Scientist: What surface does this minibinder cover?

Colleague: A largely helical face of a Mycobacterium NmrA-like domain-containing protein, with an adjoining strand and loops. The binder's first and third helices lie against it. All structures and outcomes here come from prediction, not laboratory measurement.

Scientist: Here are the sequences.

Target: MALSVVGAQVMPDSGYNTAKAAQENLIKNSGRPYSIVRATPFYEFALGLADSATDGDVVRLPPALFRPIAADDVATAVARAAVARPTNAVLEIAGPEAMGMDDFVRLGLAANGDQRRVVTDAQAPYFGAVIDDHTLAPDETATIFATRYSDWIDADSSRRI

Starting binder: GEEREERREEVFEFFDELKAVFLELLSEIVQRSESVDEAERLLEAAVEILRRRARDWDEFGGSADRLVDMMERLLLRKIREVLAAR

This is the structural model for those sequences.
Amino acid sequence: MALSVVGAQVMPDSGYNTAKAAQENLIKNSGRPYSIVRATPFYEFALGLADSATDGDVVRLPPALFRPIAADDVATAVARAAVARPTNAVLEIAGPEAMGMDDFVRLGLAANGDQRRVVTDAQAPYFGAVIDDHTLAPDETATIFATRYSDWIDADSSRRI
Amino acid sequence: GEEREERREEVFEFFDELKAVFLELLSEIVQRSESVDEAERLLEAAVEILRRRARDWDEFGGSADRLVDMMERLLLRKIREVLAAR
């Protein structure tokens, strides 16, 4: 079983995502049984994403829609795949809510008392790539997990420290 | 100051990759372990190694330790859930 990221195959300008796409191809071509889980970005990613996009007191992020997911739900999917028979396929997993990446970080900063101002910029890079509403969209067969961002935020105050 | 800000992007990418490494570790432990006790011993050994690597990158006051602690707790919970369900 290997963990990959949703959108890896469609971001050629992103070194990180290109490396993930290459890993998937090596696994698929290995001749060995495999399972690949592609996850959307984690809820736990919000503050780190803000830090990477910060210039002074301003955070510049795109409004591109994506479906972030709780790391606990990803761990569930990974553990299930690890004990199951290899599928020789890719399973995409995602959270229950589509939201703009800018709004995702606004909510994450607010929940942590962080005063940085998020400015929406459709051209702001994500791991070096310009993204739109389709770049990080999971495929139609993706398994959708149930943990909502607001519920995760409320439950996670001690875990994020 | 400014040097710490410029390096934030590199540290962020490393910590994000570290999360992925932990989740792939979960897969390996669950596949190899016959019992919760065996899985916990494997996790402890791997966490010690990963914590040292994460500290080599931590310029922001213990963020590496907090990330490793969070991931260890998550993995331990999932190990127990999965192996108990067998």

What happens when the binder's alanine 20 goes to methionine?

Colleague: That edit is predicted to stabilize the complex. Ala20, on the first helix, only grazes the target's Leu3 and Lys20. Methionine settles against target strand residues Leu3 and Ser4, probably filling spare room, while binder Glu17 gains a hydrogen bond to target Tyr16 and a salt bridge to Lys20. This mutant becomes the baseline.

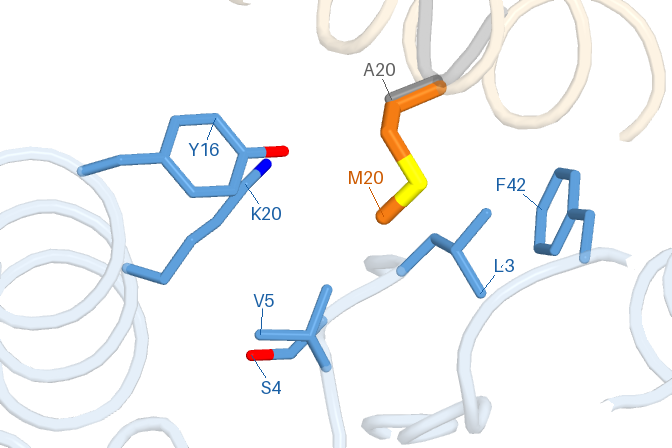
Alanine 20 to methionine near target Leu3, Ser4 and Lys20, with the old side chain gray, the new one orange and target residues blue. Each close-up shows one of several predicted models, with close polar atoms joined by dashes; the description keeps to bonds found in a majority of the models.

Scientist: And glutamate 2 to proline?

Colleague: Predicted stability is about the same, so the baseline stands. At the start of the first helix, neither residue keeps a steady contact with the target.

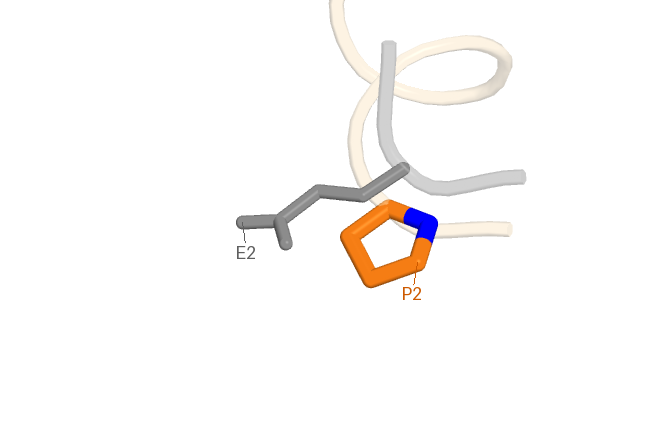
Glutamate 2 to proline, with no target residue close enough to draw.

Scientist: What about leucine 26 to lysine with leucine 74 to isoleucine?

Colleague: The pair is predicted to destabilize the complex severely, leaving no reliable binding arrangement. Both leucines rest on target Ala75, and Leu74, from the third helix, also meets Ala71. Burying a charge may be costly, as may isoleucine's branching near the backbone, but the effects can't be separated.

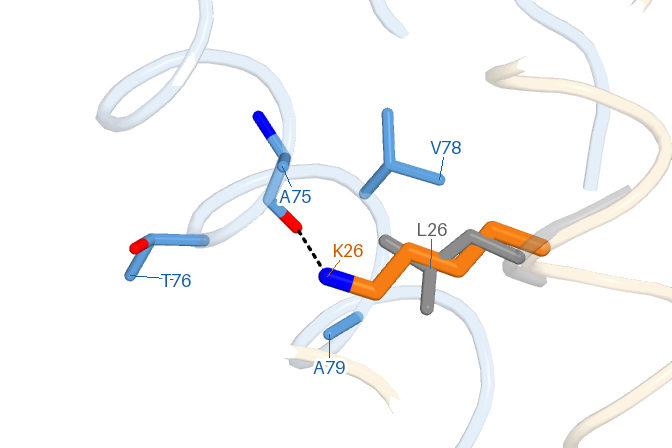
Leucine 26 to lysine near target Ala75, Val78 and Ala79.

Scientist: Lysine 78 to asparagine?

Colleague: It is predicted to destabilize the complex greatly. The third helix's Lys78 forms a salt bridge with target Asp72, hydrogen-bonds to Thr76 and lies against Ala75. Shorter, neutral asparagine keeps the hydrogen bond and the Ala75 contact but loses Asp72, suggesting that the bridge matters.

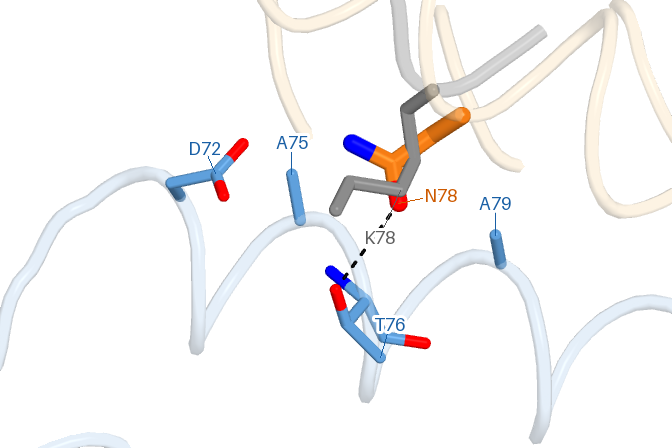
Lysine 78 to asparagine near target Asp72, Ala75 and Thr76.

Scientist: How does lysine 78 to arginine compare with the baseline?

Colleague: This too is predicted to destabilize the complex sharply, and no dependable docking emerges. Charge alone is evidently insufficient; arginine's broad tip may not fit where lysine meets target Asp72 and Thr76. Lysine stays.

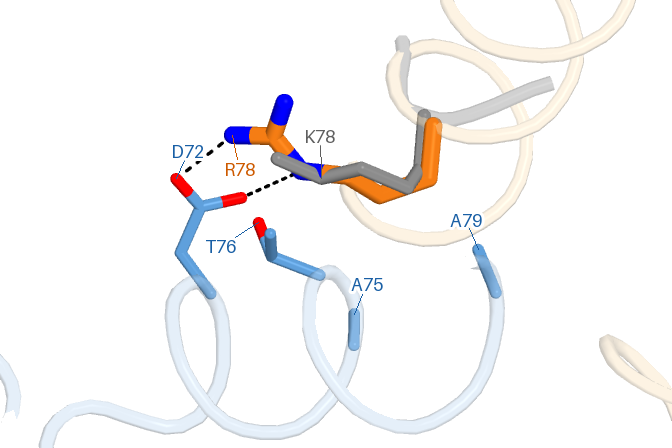
Lysine 78 to arginine near target Asp72, Ala75 and Thr76.

Scientist: What does valine 30 to leucine do?

Colleague: Leucine is predicted to stabilize the complex and joins the baseline. Late in the first helix, valine merely brushes the target's Ala82 and Val83. Leucine packs against Ala79 and Ala82, its extra reach apparently suiting these small nonpolar side chains.

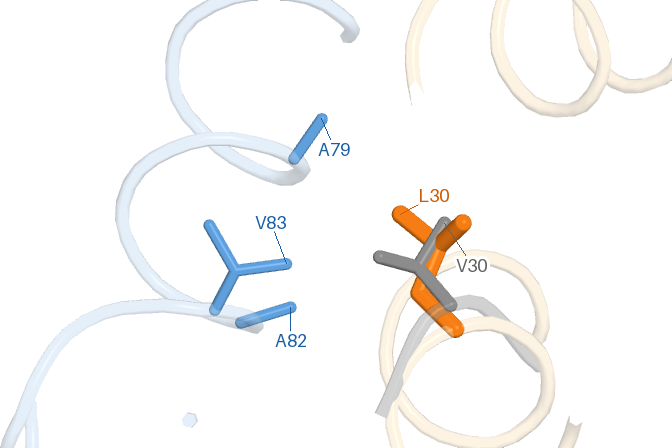
Valine 30 to leucine near target Ala79, Ala82 and Val83.

Scientist: And glutamate 5 to leucine with methionine 70 to leucine?

Colleague: Together they are predicted to stabilize the complex, and both carry forward. Glu5 has no lasting target contact, whereas Leu5 reaches Ala53. On the third helix, Leu70 keeps methionine's contact with target Glu44 and adds Arg159 and Ile161, while binder Leu67 also meets Ile161. Broader packing is a plausible cause, though neither edit can be credited alone.

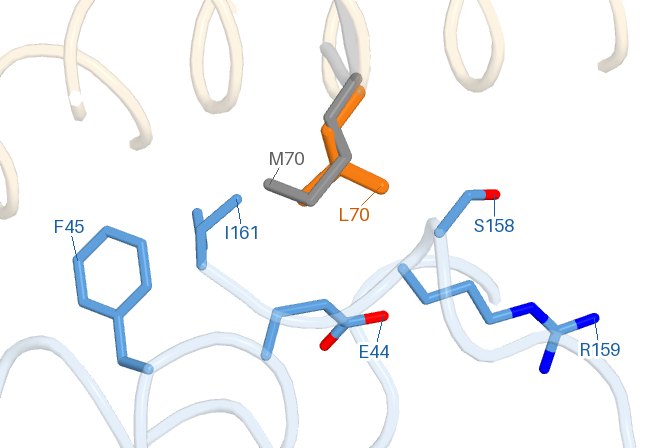
Methionine 70 to leucine near target Glu44, Arg159 and Ile161.

Scientist: Serine 27 to lysine?

Colleague: The mutant is predicted to destabilize the complex markedly and is dropped. The first helix's Ser27 sits against target Met1. Lysine keeps that contact, hydrogen-bonds to Met1's backbone and reaches Ala82. Binder Glu24 stops packing on target Leu3, and binder Glu17 loses its bond to target Tyr16, but this mix of gains and losses doesn't explain so large a setback.

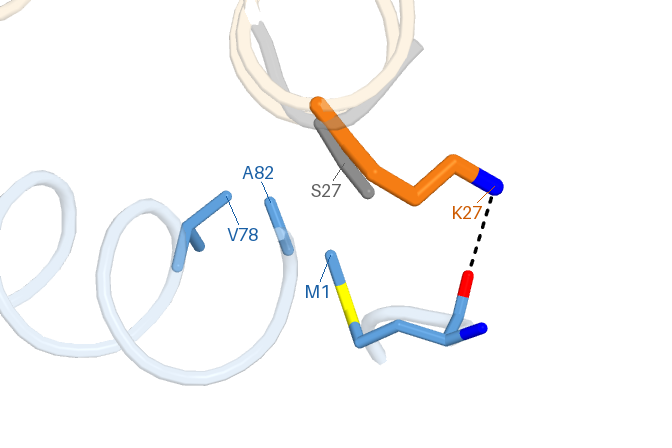
Serine 27 to lysine near target Met1, Val78 and Ala82.

Scientist: How about lysine 19 to alanine?

Colleague: Alanine is predicted to stabilize the complex, giving a new baseline. Midway along the first helix, Lys19 lies against the target's Phe42 and Phe45; alanine touches only Phe45. Contact shrinks, so the gain may come from removing a charge from a hydrophobic patch.

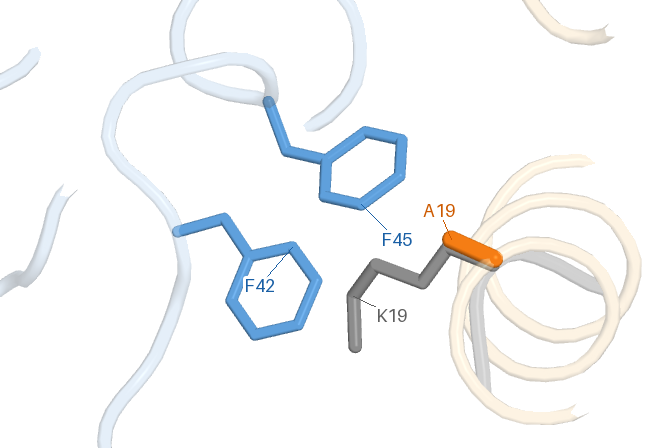
Lysine 19 to alanine near target Phe42 and Phe45.

Scientist: And glutamate 17 to arginine?

Colleague: The prediction is essentially unchanged, and glutamate stays. Arginine still leans on target Tyr16 but gives up the hydrogen bond to it and the salt bridge to Lys20. Those polar links appear dispensable.

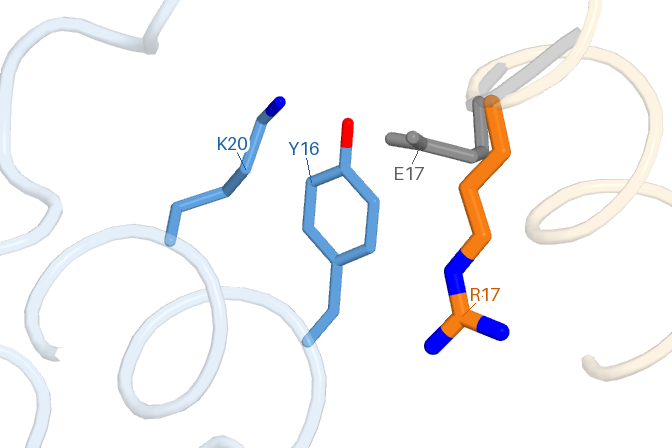
Glutamate 17 to arginine near target Tyr16 and Lys20.

Scientist: What about serine 27 to tryptophan with leucine 74 to tyrosine?

Colleague: They are predicted to leave stability about level, so neither is kept. Trp27 extends from the target's Met1 to Ala81 and Ala82. Tyr74 keeps target Ala71 and Asp72, loses Ala75, reaches Arg159 and hydrogen-bonds to Glu44. More contact brings no net benefit. Since tryptophan is accommodated in this pair, size alone probably isn't lysine's problem at position 27.

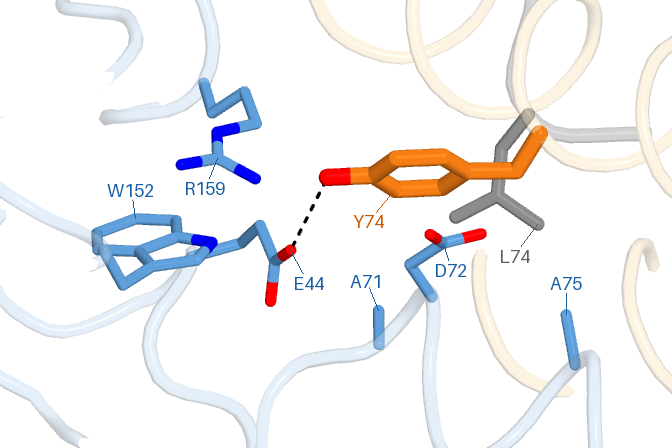
Leucine 74 to tyrosine near target Glu44, Ala71, Asp72 and Arg159.

Scientist: Glutamate 13 to arginine with glutamate 17 to proline?

Colleague: That combination is predicted to destabilize the complex heavily. Arg13 loses glutamate's contact with target Phe127, Pro17 scarcely reaches target Tyr16, and binder Asp16 loses its hydrogen bond to that tyrosine. Because arginine is tolerated at 17, proline distorting the first helix is a reasonable suspicion, though Arg13 may contribute.

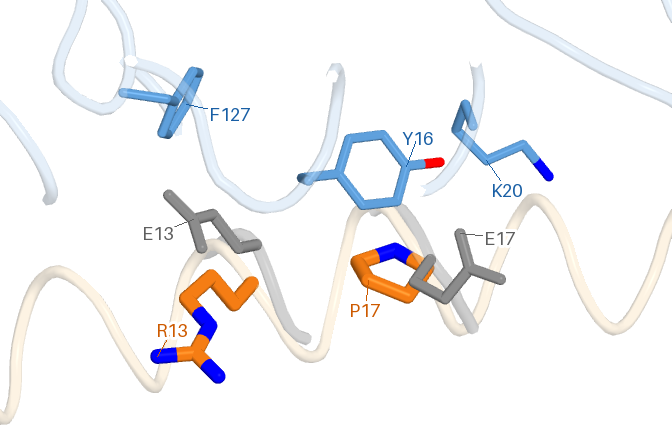
Glutamate 13 to arginine and glutamate 17 to proline near target Tyr16, Lys20 and Phe127.

Scientist: And phenylalanine 12 to proline with leucine 70 to serine?

Colleague: These are predicted to destabilize the complex substantially. Phe12 nestles among the target's Phe45, Gly48, Leu49, Ser52 and Phe127. Proline touches Gly48, Asp51 and Ser52, abandoning the large hydrophobic partners, and may bend the helix. Ser70 loses leucine's hold on target Glu44 and Arg159. Either edit could be responsible.

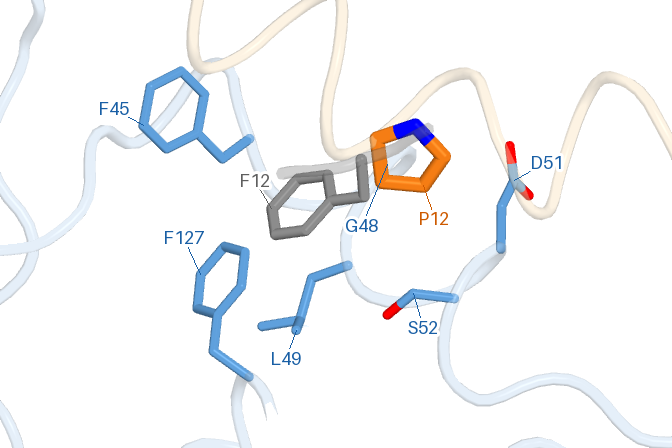
Phenylalanine 12 to proline near target Phe45, Leu49, Ser52 and Phe127.

Scientist: What happens with leucine 23 to arginine?

Colleague: Arginine is predicted to destabilize the complex drastically, with no trustworthy bound position. The first helix's Leu23 fits among the target's Leu3, Phe42, Val74 and Ala75, a nonpolar pocket that likely cannot accept a long, charged side chain. The baseline holds.

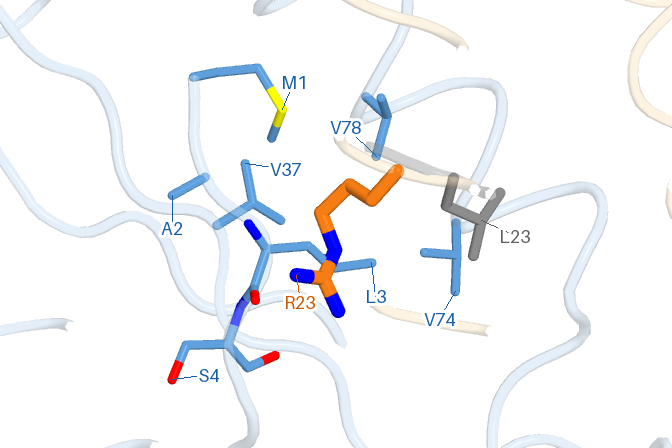
Leucine 23 to arginine, overlaid on the earlier design's pose, near target Leu3, Val74 and Val78.

Scientist: And leucine 5 to asparagine with alanine 19 to tryptophan?

Colleague: Predicted stability hardly moves, and the baseline remains. Asn5 gives up leucine's contacts with target Ala53 and Thr54. Trp19 keeps target Phe45 and adds Phe42 and Ala71. A loss may offset a gain, or both may matter little; position 19 apparently has room for an uncharged ring.

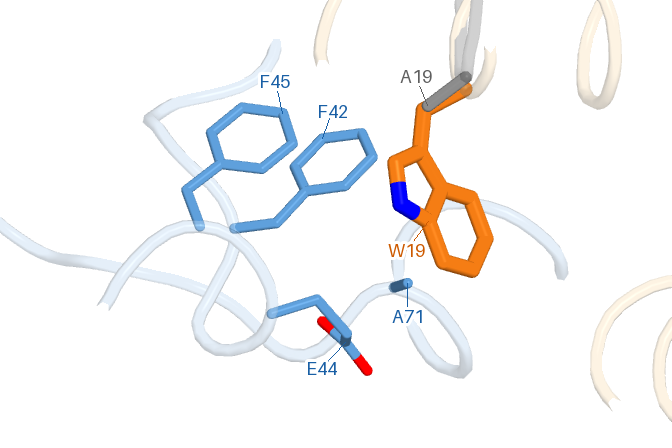
Alanine 19 to tryptophan near target Phe42, Phe45 and Ala71.

Scientist: Which design comes out best?

Colleague: The baseline carrying Leu5, Ala19, Met20, Leu30 and Leu70. It is predicted to form a far more stable complex than the starting binder, with a confidently modelled interface.

Its sequence: GEERLERREEVFEFFDELAMVFLELLSEILQRSESVDEAERLLEAAVEILRRRARDWDEFGGSADRLVDLMERLLLRKIREVLAAR

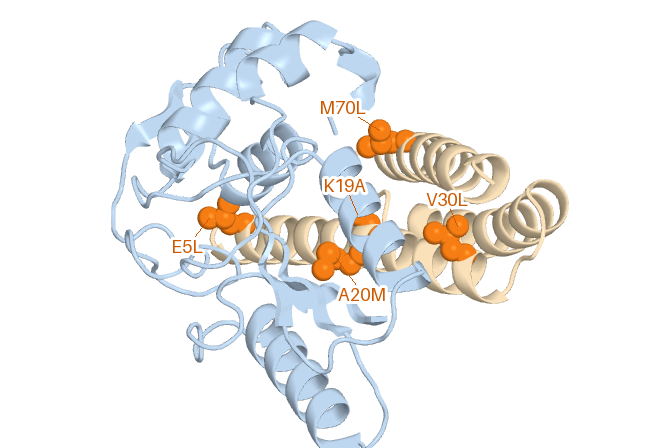
The whole final complex, with the target pale blue, the binder pale orange and side chains that differ from the start as orange spheres.

Scientist: So what does this target want from a binder?

Colleague: The predictions favor a mostly hydrophobic face. Binder Leu23 fills the pocket by target Leu3 and Phe42, Met20 covers the strand, and Leu30 reaches target Ala79 and Ala82. Binder position 19 does best uncharged. Edits made in pairs give less certain support to the binder's Phe12 beside target Phe45 and Phe127, its Leu26 and Leu74 over target Ala75, and its Leu5 and Leu70. Among polar contacts, binder Lys78 against target Asp72 stands out, with neither asparagine nor arginine able to replace it. The predictions argue against arginine at binder position 23, lysine at 27 and, more tentatively, lysine at 26 or proline within the first helix's contact stretch.